Designing a nanobody against a GNAT family N-acetyltransferase

Our target is a GNAT family N-acetyltransferase, or possibly one domain of it. The site combines a helix with neighbouring loops and a little strand surface.

Target sequence: MQNIKIIQEKLTAKGIKLVIKEKKKEIGRVYLYFLNNDLHKKPFCYFEDLFVAKNFRRKGVGTRLVRESIKLAKKNKCYKIVATSRHFNETAHVFYKWLGFKNHGLEFRVDLPHA

Starting nanobody: QVQLVESGGGLVQAGGSLRLSCAASGSIDDVDLMGWYRQAPGKERELVAAILSNGPTNYADSVKGRFTISRDNAKNTVYLQMNSLKPEDTAVYYCNFEILIDGSFNGPVRSYWGKGTPVTVSS

Predicted starting complex, target first:
């Protein structure tokens, strides 16, 4: 296999952070990454790190962030939006399902040193 | 120290109803999710119903239309109204509370579990 080499071809992506602040403090946020490769005509949106501060979890902040994320994904012509959740996090599972996400598959993870 | 205490299980005829309750003892932070799981002998534990602090619910397909979950946030108490019970609903029912430790939906979750309350549905 020493004569078979891997060729790297650069791809680009863009990201947007949605944030809600109260008195200069972040009370909710989420990150959106718009990803494309040559197998698809349209990009997809990777939705990550949704956060809602403890005192705001019953005030619709998370719902607003997800709904705005879906609007932005549509505006950016994405064919899907993908969120991940830990296997045992039923709170996130109920929340995303209620907002229209479906359990589509498993996430696999390896932790890397110095991360 | 927090413990979850279930009540309301027992023996009931098919077609009957039971109402399960579960409350936390001790001081607990605001609970993000309250839920009910069940485990029949020789089977894996399965989700029955769950409810978020702001109302959204999820039900197993096998109980939709027959079971209703509700919660009282002020009392840190969750309820499961089980109607039109079937022998297949026979299981130990477990209460579960979840808290998002740092507010991140991708971060750690603290879970509390009850010891379970048996439900037997006879034909």
């Amino acid at each position: 296999m020493q004569n078979i080499k891997i060729i790297q071809e650069k791809l680009t992506a863009k990201g947007i952070k949605l944030v809600i602040k109260e008195k200069k403090k972040e009370i909710g946020r989420v990150y959106l990454y718009f990803l494309n490769n040559d197998l698809h005509k349209k990009p997809f949106c990777y939705f990550e790190d949704l956060f809602v501060a403890k005192n705001f979890r019953r005030k619709g902040v998370g719902t607003r962030l997800v709904r705005e994320s879906i609007k932005l994904a549509k505006k950016n012509k994405c064919y899907k939006i993908v969120a991940t959740s830990r296997h045992f996090n039923e709170t996130a599972h109920v929340f995303y399902k209620w907002l229209g996400f479906k359990n589509h598959g498993l996430e696999f993870r390896v932790d890397l040193p110095h991360a | 120290q927090v413990q979850l205490v279930e009540s309301g299980g027992g023996l009931v005829q098919a077609g009957g109803s039971l109402r399960l309750s579960c409350a936390a003892s001790g001081s607990i932070d605001d609970v993000d999710l309250m839920g009910w799981y069940r485990q029949a002998p020789g089977k894996e534990r399965e989700l029955v119903a769950a409810i978020l602090s702001n109302g959204p619910t999820n039900y197993a397909d096998s109980v939709k239309g027959r079971f209703t979950i509700s919660r009282d946030n002020a009392k840190n108490t969750v309820y499961l109204q089980m109607n039109s019970l079937k022998p297949e609903d026979t299981a130990v029912y477990y209460c579960n509370f979840e808290i998002l430790i740092d507010g991140s939906f991708n971060g750690p979750v603290r879970s509390y579990w009850g010891k379970g309350t048996p439900v037997t549905v006879s034909s």

Every structure and outcome here is computed, and none has been measured. Numbering runs sequentially along each chain, without an antibody scheme, and residues are the binder's unless assigned to the target. Each round edits the reference, our best design so far.

Is L52→Y + L100→N + F105→T favourable for binding? No, it is predicted to be strongly unfavourable. In the reference, L52 in CDR2 rests against target T91, V94 and F95, while in CDR3, L100 meets target T91 and F105 meets target L50, A92 and F95. Making these side chains more polar plausibly spoils the packing, but the variant cannot be placed reliably.

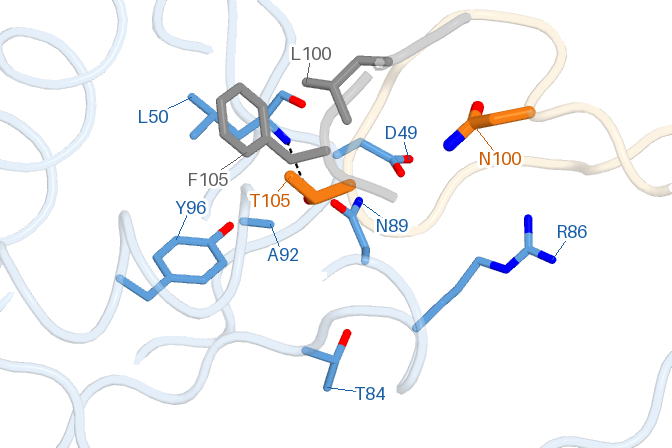
F105→T and L100→N near target L50, N89 and A92, with old side chains gray, new ones orange and target residues blue. Each close-up shows one of several predicted models, with close polar atoms joined by dashes; the text goes by what most predictions agree on, which may be fewer bonds.

Gain, loss or no change from D32→N + P56→W + F105→H? A large predicted loss. We remove the charge pairing with target R57, enlarge the residue against target W98 and put a polar ring at 105. Any of these could hurt, and no dependable pose emerges to tell us which.

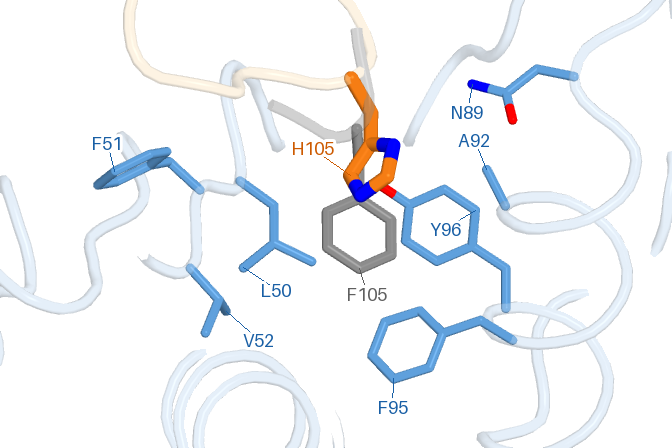
F105→H among target L50, A92 and F95.

Is the nanobody worse after D29→N + G103→Q + V109→I? Yes, its predicted binding is much worse. D29 makes a salt bridge with target K54, G103 bonds backbone to backbone with target V52, and V109 leans on target N89. Glutamine may disturb that close backbone approach, though the variant's position is uncertain.

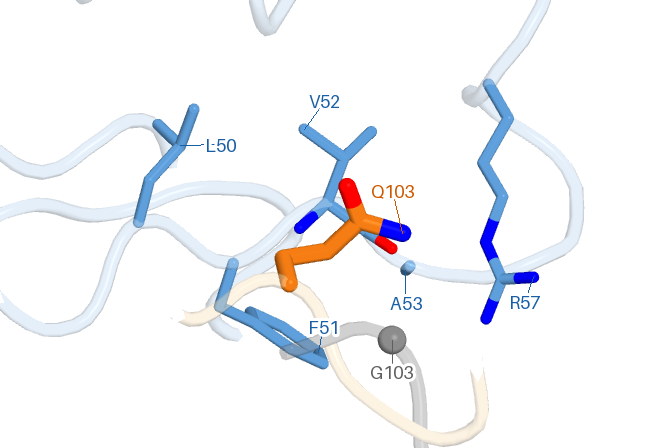
G103→Q, laid onto the earlier pose, near target F51, V52 and R57.

After D30→S + L52→T + G107→Y, how well does it bind? Far less well, by prediction. D30 and G107 only graze the target, whereas L52 lies against its helix. Threonine may cover too little, or tyrosine may strain CDR3; without a trustworthy pose, we cannot tell.

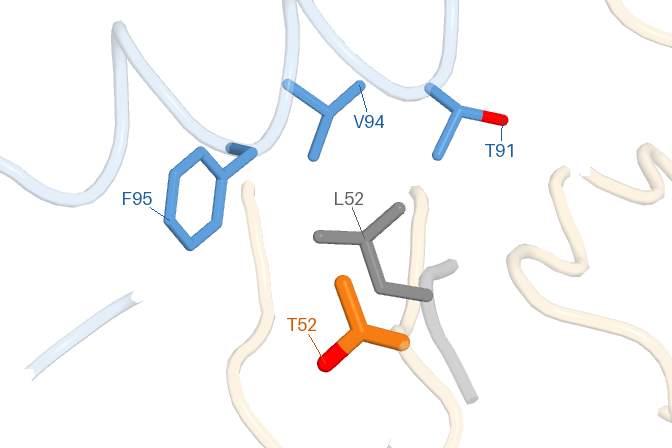
L52→T beside target T91, V94 and F95.

Is predicted binding lower or higher after S53→A + P56→I + E98→Q? Higher, and we carry all three forward. A53 eases away from target R58, while I56 keeps target W98 and also reaches F95. Q98 retains hydrogen bonds to target E90 and T91 and adds the target's F88 backbone. An amide can donate to a backbone carbonyl, as a carboxylate cannot, so both bonding and wider packing may contribute.

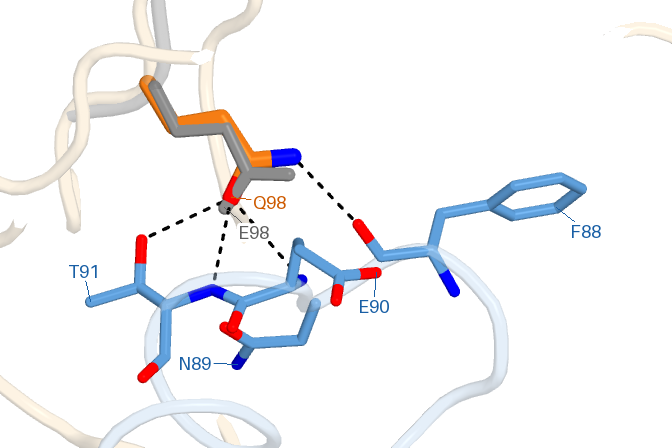
E98→Q beside target F88, E90 and T91.

Would you call A53→E + T57→N + L100→Y favourable? No, the prediction is unfavourable. E53 settles against target R58, N57 stays marginal, and Y100 hydrogen-bonds to target N89 and A92. Yet N106 loses its bonds to the backbone of target D49 and T84, so local gains may cost the loop its fit.

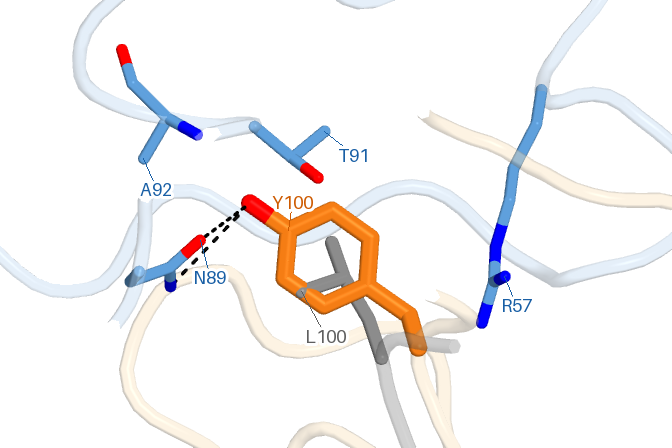
L100→Y among target R57, N89, T91 and A92.

Do we gain or lose from D29→N + N106→G + G107→A? We lose heavily in predicted binding. The salt bridge to target K54 disappears, and G106 trades bonds with target D49 and T84 for a backbone bond to target R86. A107 adds only glancing contact, apparently poor compensation.

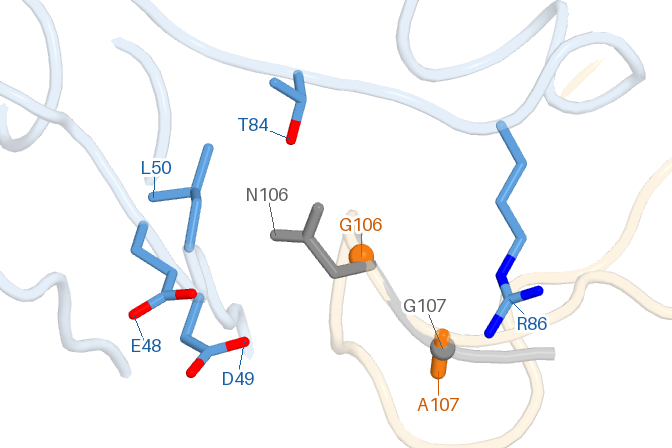
N106→G and G107→A near target D49, T84 and R86.

Does D32→N + I56→V + L100→Q make a worse binder? Yes, a much worse one, as computed. N32 loses the salt bridge to target R57, V56 no longer packs against target F95, and Q100 merely brushes target R57 and T91. N106 also lets go of the target backbone, so the cost may be shared.

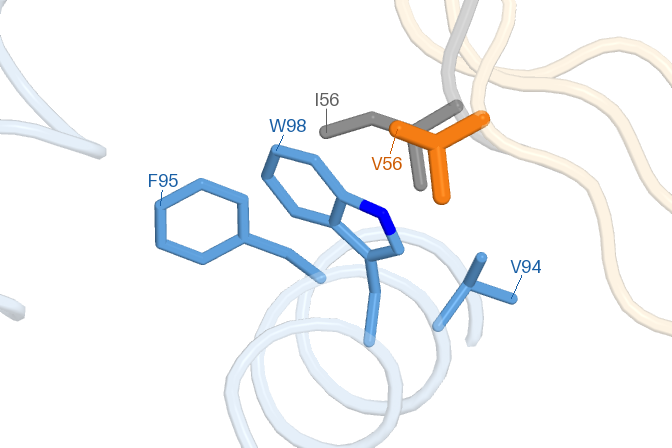
I56→V beside target V94, F95 and W98.

How well does it bind after G103→V alone? Less well, the prediction says. The backbone pairing with target V52 gives way to a bond to target R29, and N106 loses its bond to target D49. Glycine probably permits a loop shape that branched valine resists.

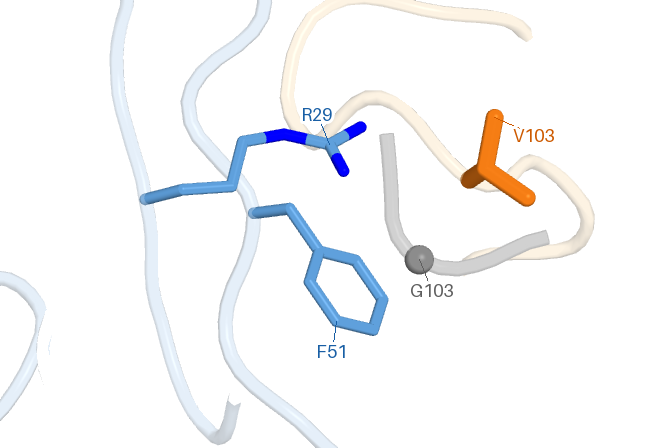
G103→V near target R29 and F51, with the old binder laid onto the new pose.

Is binding lower or higher after L33→G + L52→V + D102→N? Much lower in the model. G33 surrenders packing against target E90 and T91, and V52 falls short of target F95. Position 102 is peripheral before and after, so thinner coverage of the helix seems the likelier cause.

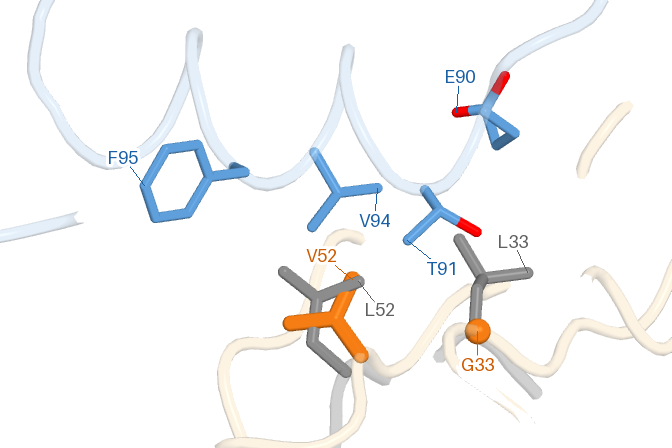
L52→V and L33→G along target E90, T91, V94 and F95.

Could you say whether G103→H + S104→Q + P108→Q helps? It is predicted to hurt. Both glutamines only skim the target, while H103 loses the backbone bond to target V52 and N106 its bond to target D49. This echoes valine at 103, again suggesting a preference for glycine.

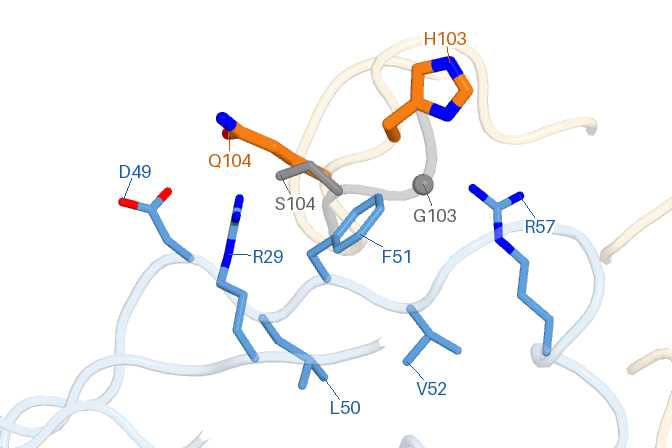
G103→H and S104→Q near target D49, F51 and V52.

Gain, loss or no change from S104→N + F105→Y + R110→K? A predicted gain, giving us a new reference. Where serine hardly engages, the longer N104 packs against and hydrogen-bonds to target D49. Y105 preserves phenylalanine's contacts, and position 110 stays off the interface. N58 also gains a bond to target K97. N104 is a plausible contributor, though not tested alone.

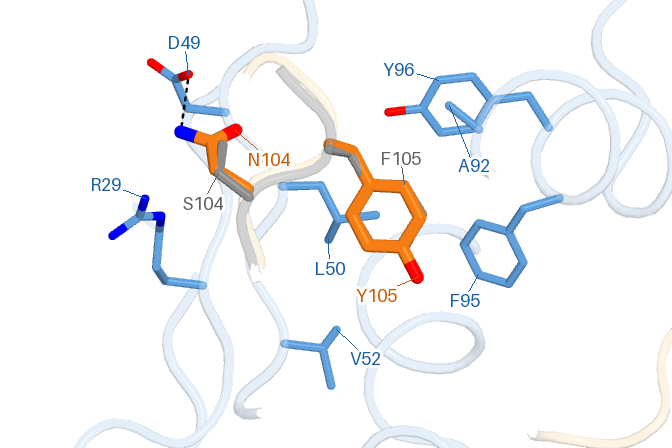
F105→Y and S104→N near target D49, L50, A92 and F95.

Is the binder worse after N54→D + I56→G + N104→S? Yes, it is expected to bind worse. Position 54 remains peripheral, but G56 gives up packing against target F95 and W98, and S104 loses the bond to target D49. Either loss could explain the result.

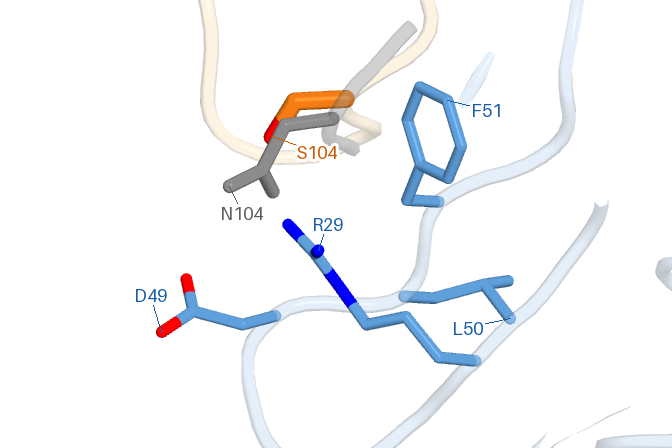
N104→S beside target D49, L50 and F51.

After V31→P, how well does it bind? Better, by prediction, and we keep the edit. Valine has no lasting target contact, and proline only brushes target R57. But D29 gains a backbone bond to target K54, and D30 a salt bridge to target R58, although framework R71 now sits near that same positive charge. Proline restricts the backbone and may hold CDR1 in a useful shape.

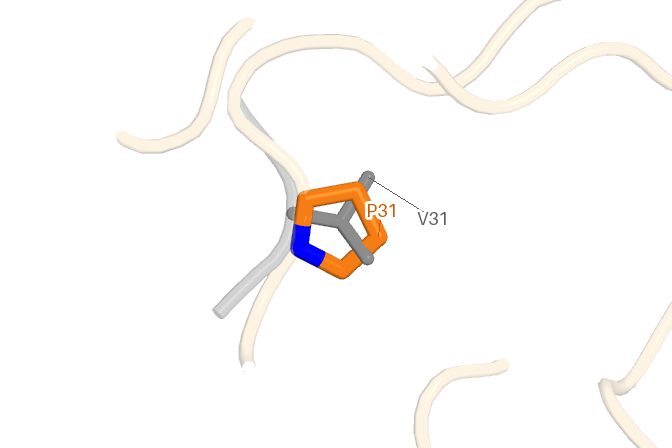
V31→P, with no target residue close enough to draw.

Is predicted binding lower or higher after P31→L? Lower. Leucine finds no steady partner, D29 loses its backbone bond to target K54, and Q98 its packing against target E90. With proline ahead of both valine and leucine, loop shape seems to matter more than hydrophobic bulk.

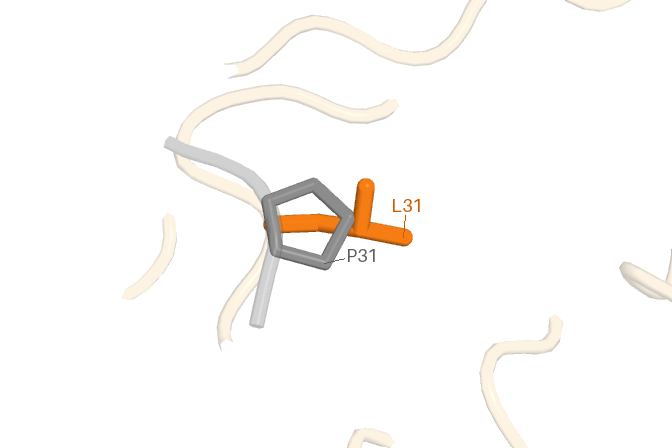
P31→L, with no target residue within drawing range.

Is D29→G + L33→P + A53→I a favourable change? No, the prediction is strongly unfavourable. In the reference, these positions engage target K54, E90 with T91, and R58, respectively. Proline at 33 might distort the backbone, or isoleucine crowd its neighbours, but no reliable pose is available to explain it.

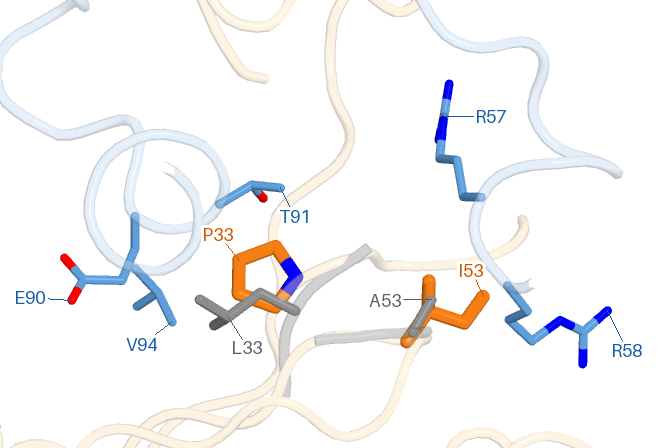
L33→P and A53→I near target R58, E90 and T91.

Our best design therefore carries V31→P + S53→A + P56→I + E98→Q + S104→N + F105→Y + R110→K, and is predicted to bind far better than the start.

Its sequence: QVQLVESGGGLVQAGGSLRLSCAASGSIDDPDLMGWYRQAPGKERELVAAILANGITNYADSVKGRFTISRDNAKNTVYLQMNSLKPEDTAVYYCNFQILIDGNYNGPVKSYWGKGTPVTVSS

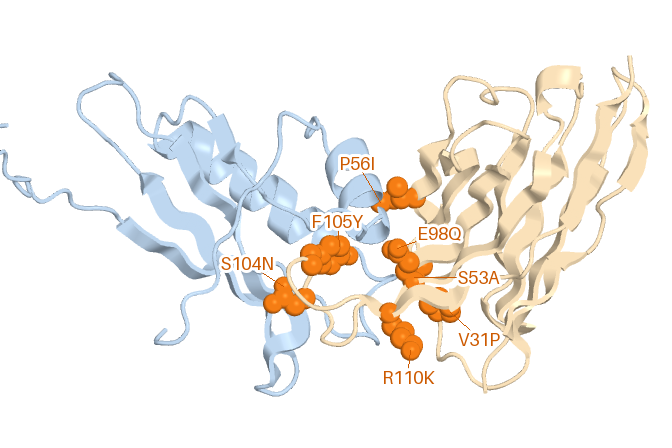
The whole final complex, with the target pale blue, the binder pale orange and changed side chains as orange spheres.

So what does this target want? Along its helix, the predictions favour substantial aliphatic side chains at binder L33, L52 and I56, with the Q98 amide bonding to the backbone at the helix's start. Facing target K54, R57 and R58, they favour an acidic CDR1, with D29, D30 and D32 arranged around P31.

In CDR3, they favour glycine at 103 for backbone pairing, asparagines at 104 and 106 for hydrogen bonds around target D49, and tyrosine or phenylalanine at 105. Only the preferences at 31 and 103 rest on single edits; the others are inferred from combinations. The predictions argue against trimming the hydrophobic contacts, neutralising the aspartates, adding a side chain at 103, or buying new contacts at the expense of N106's hydrogen bonds.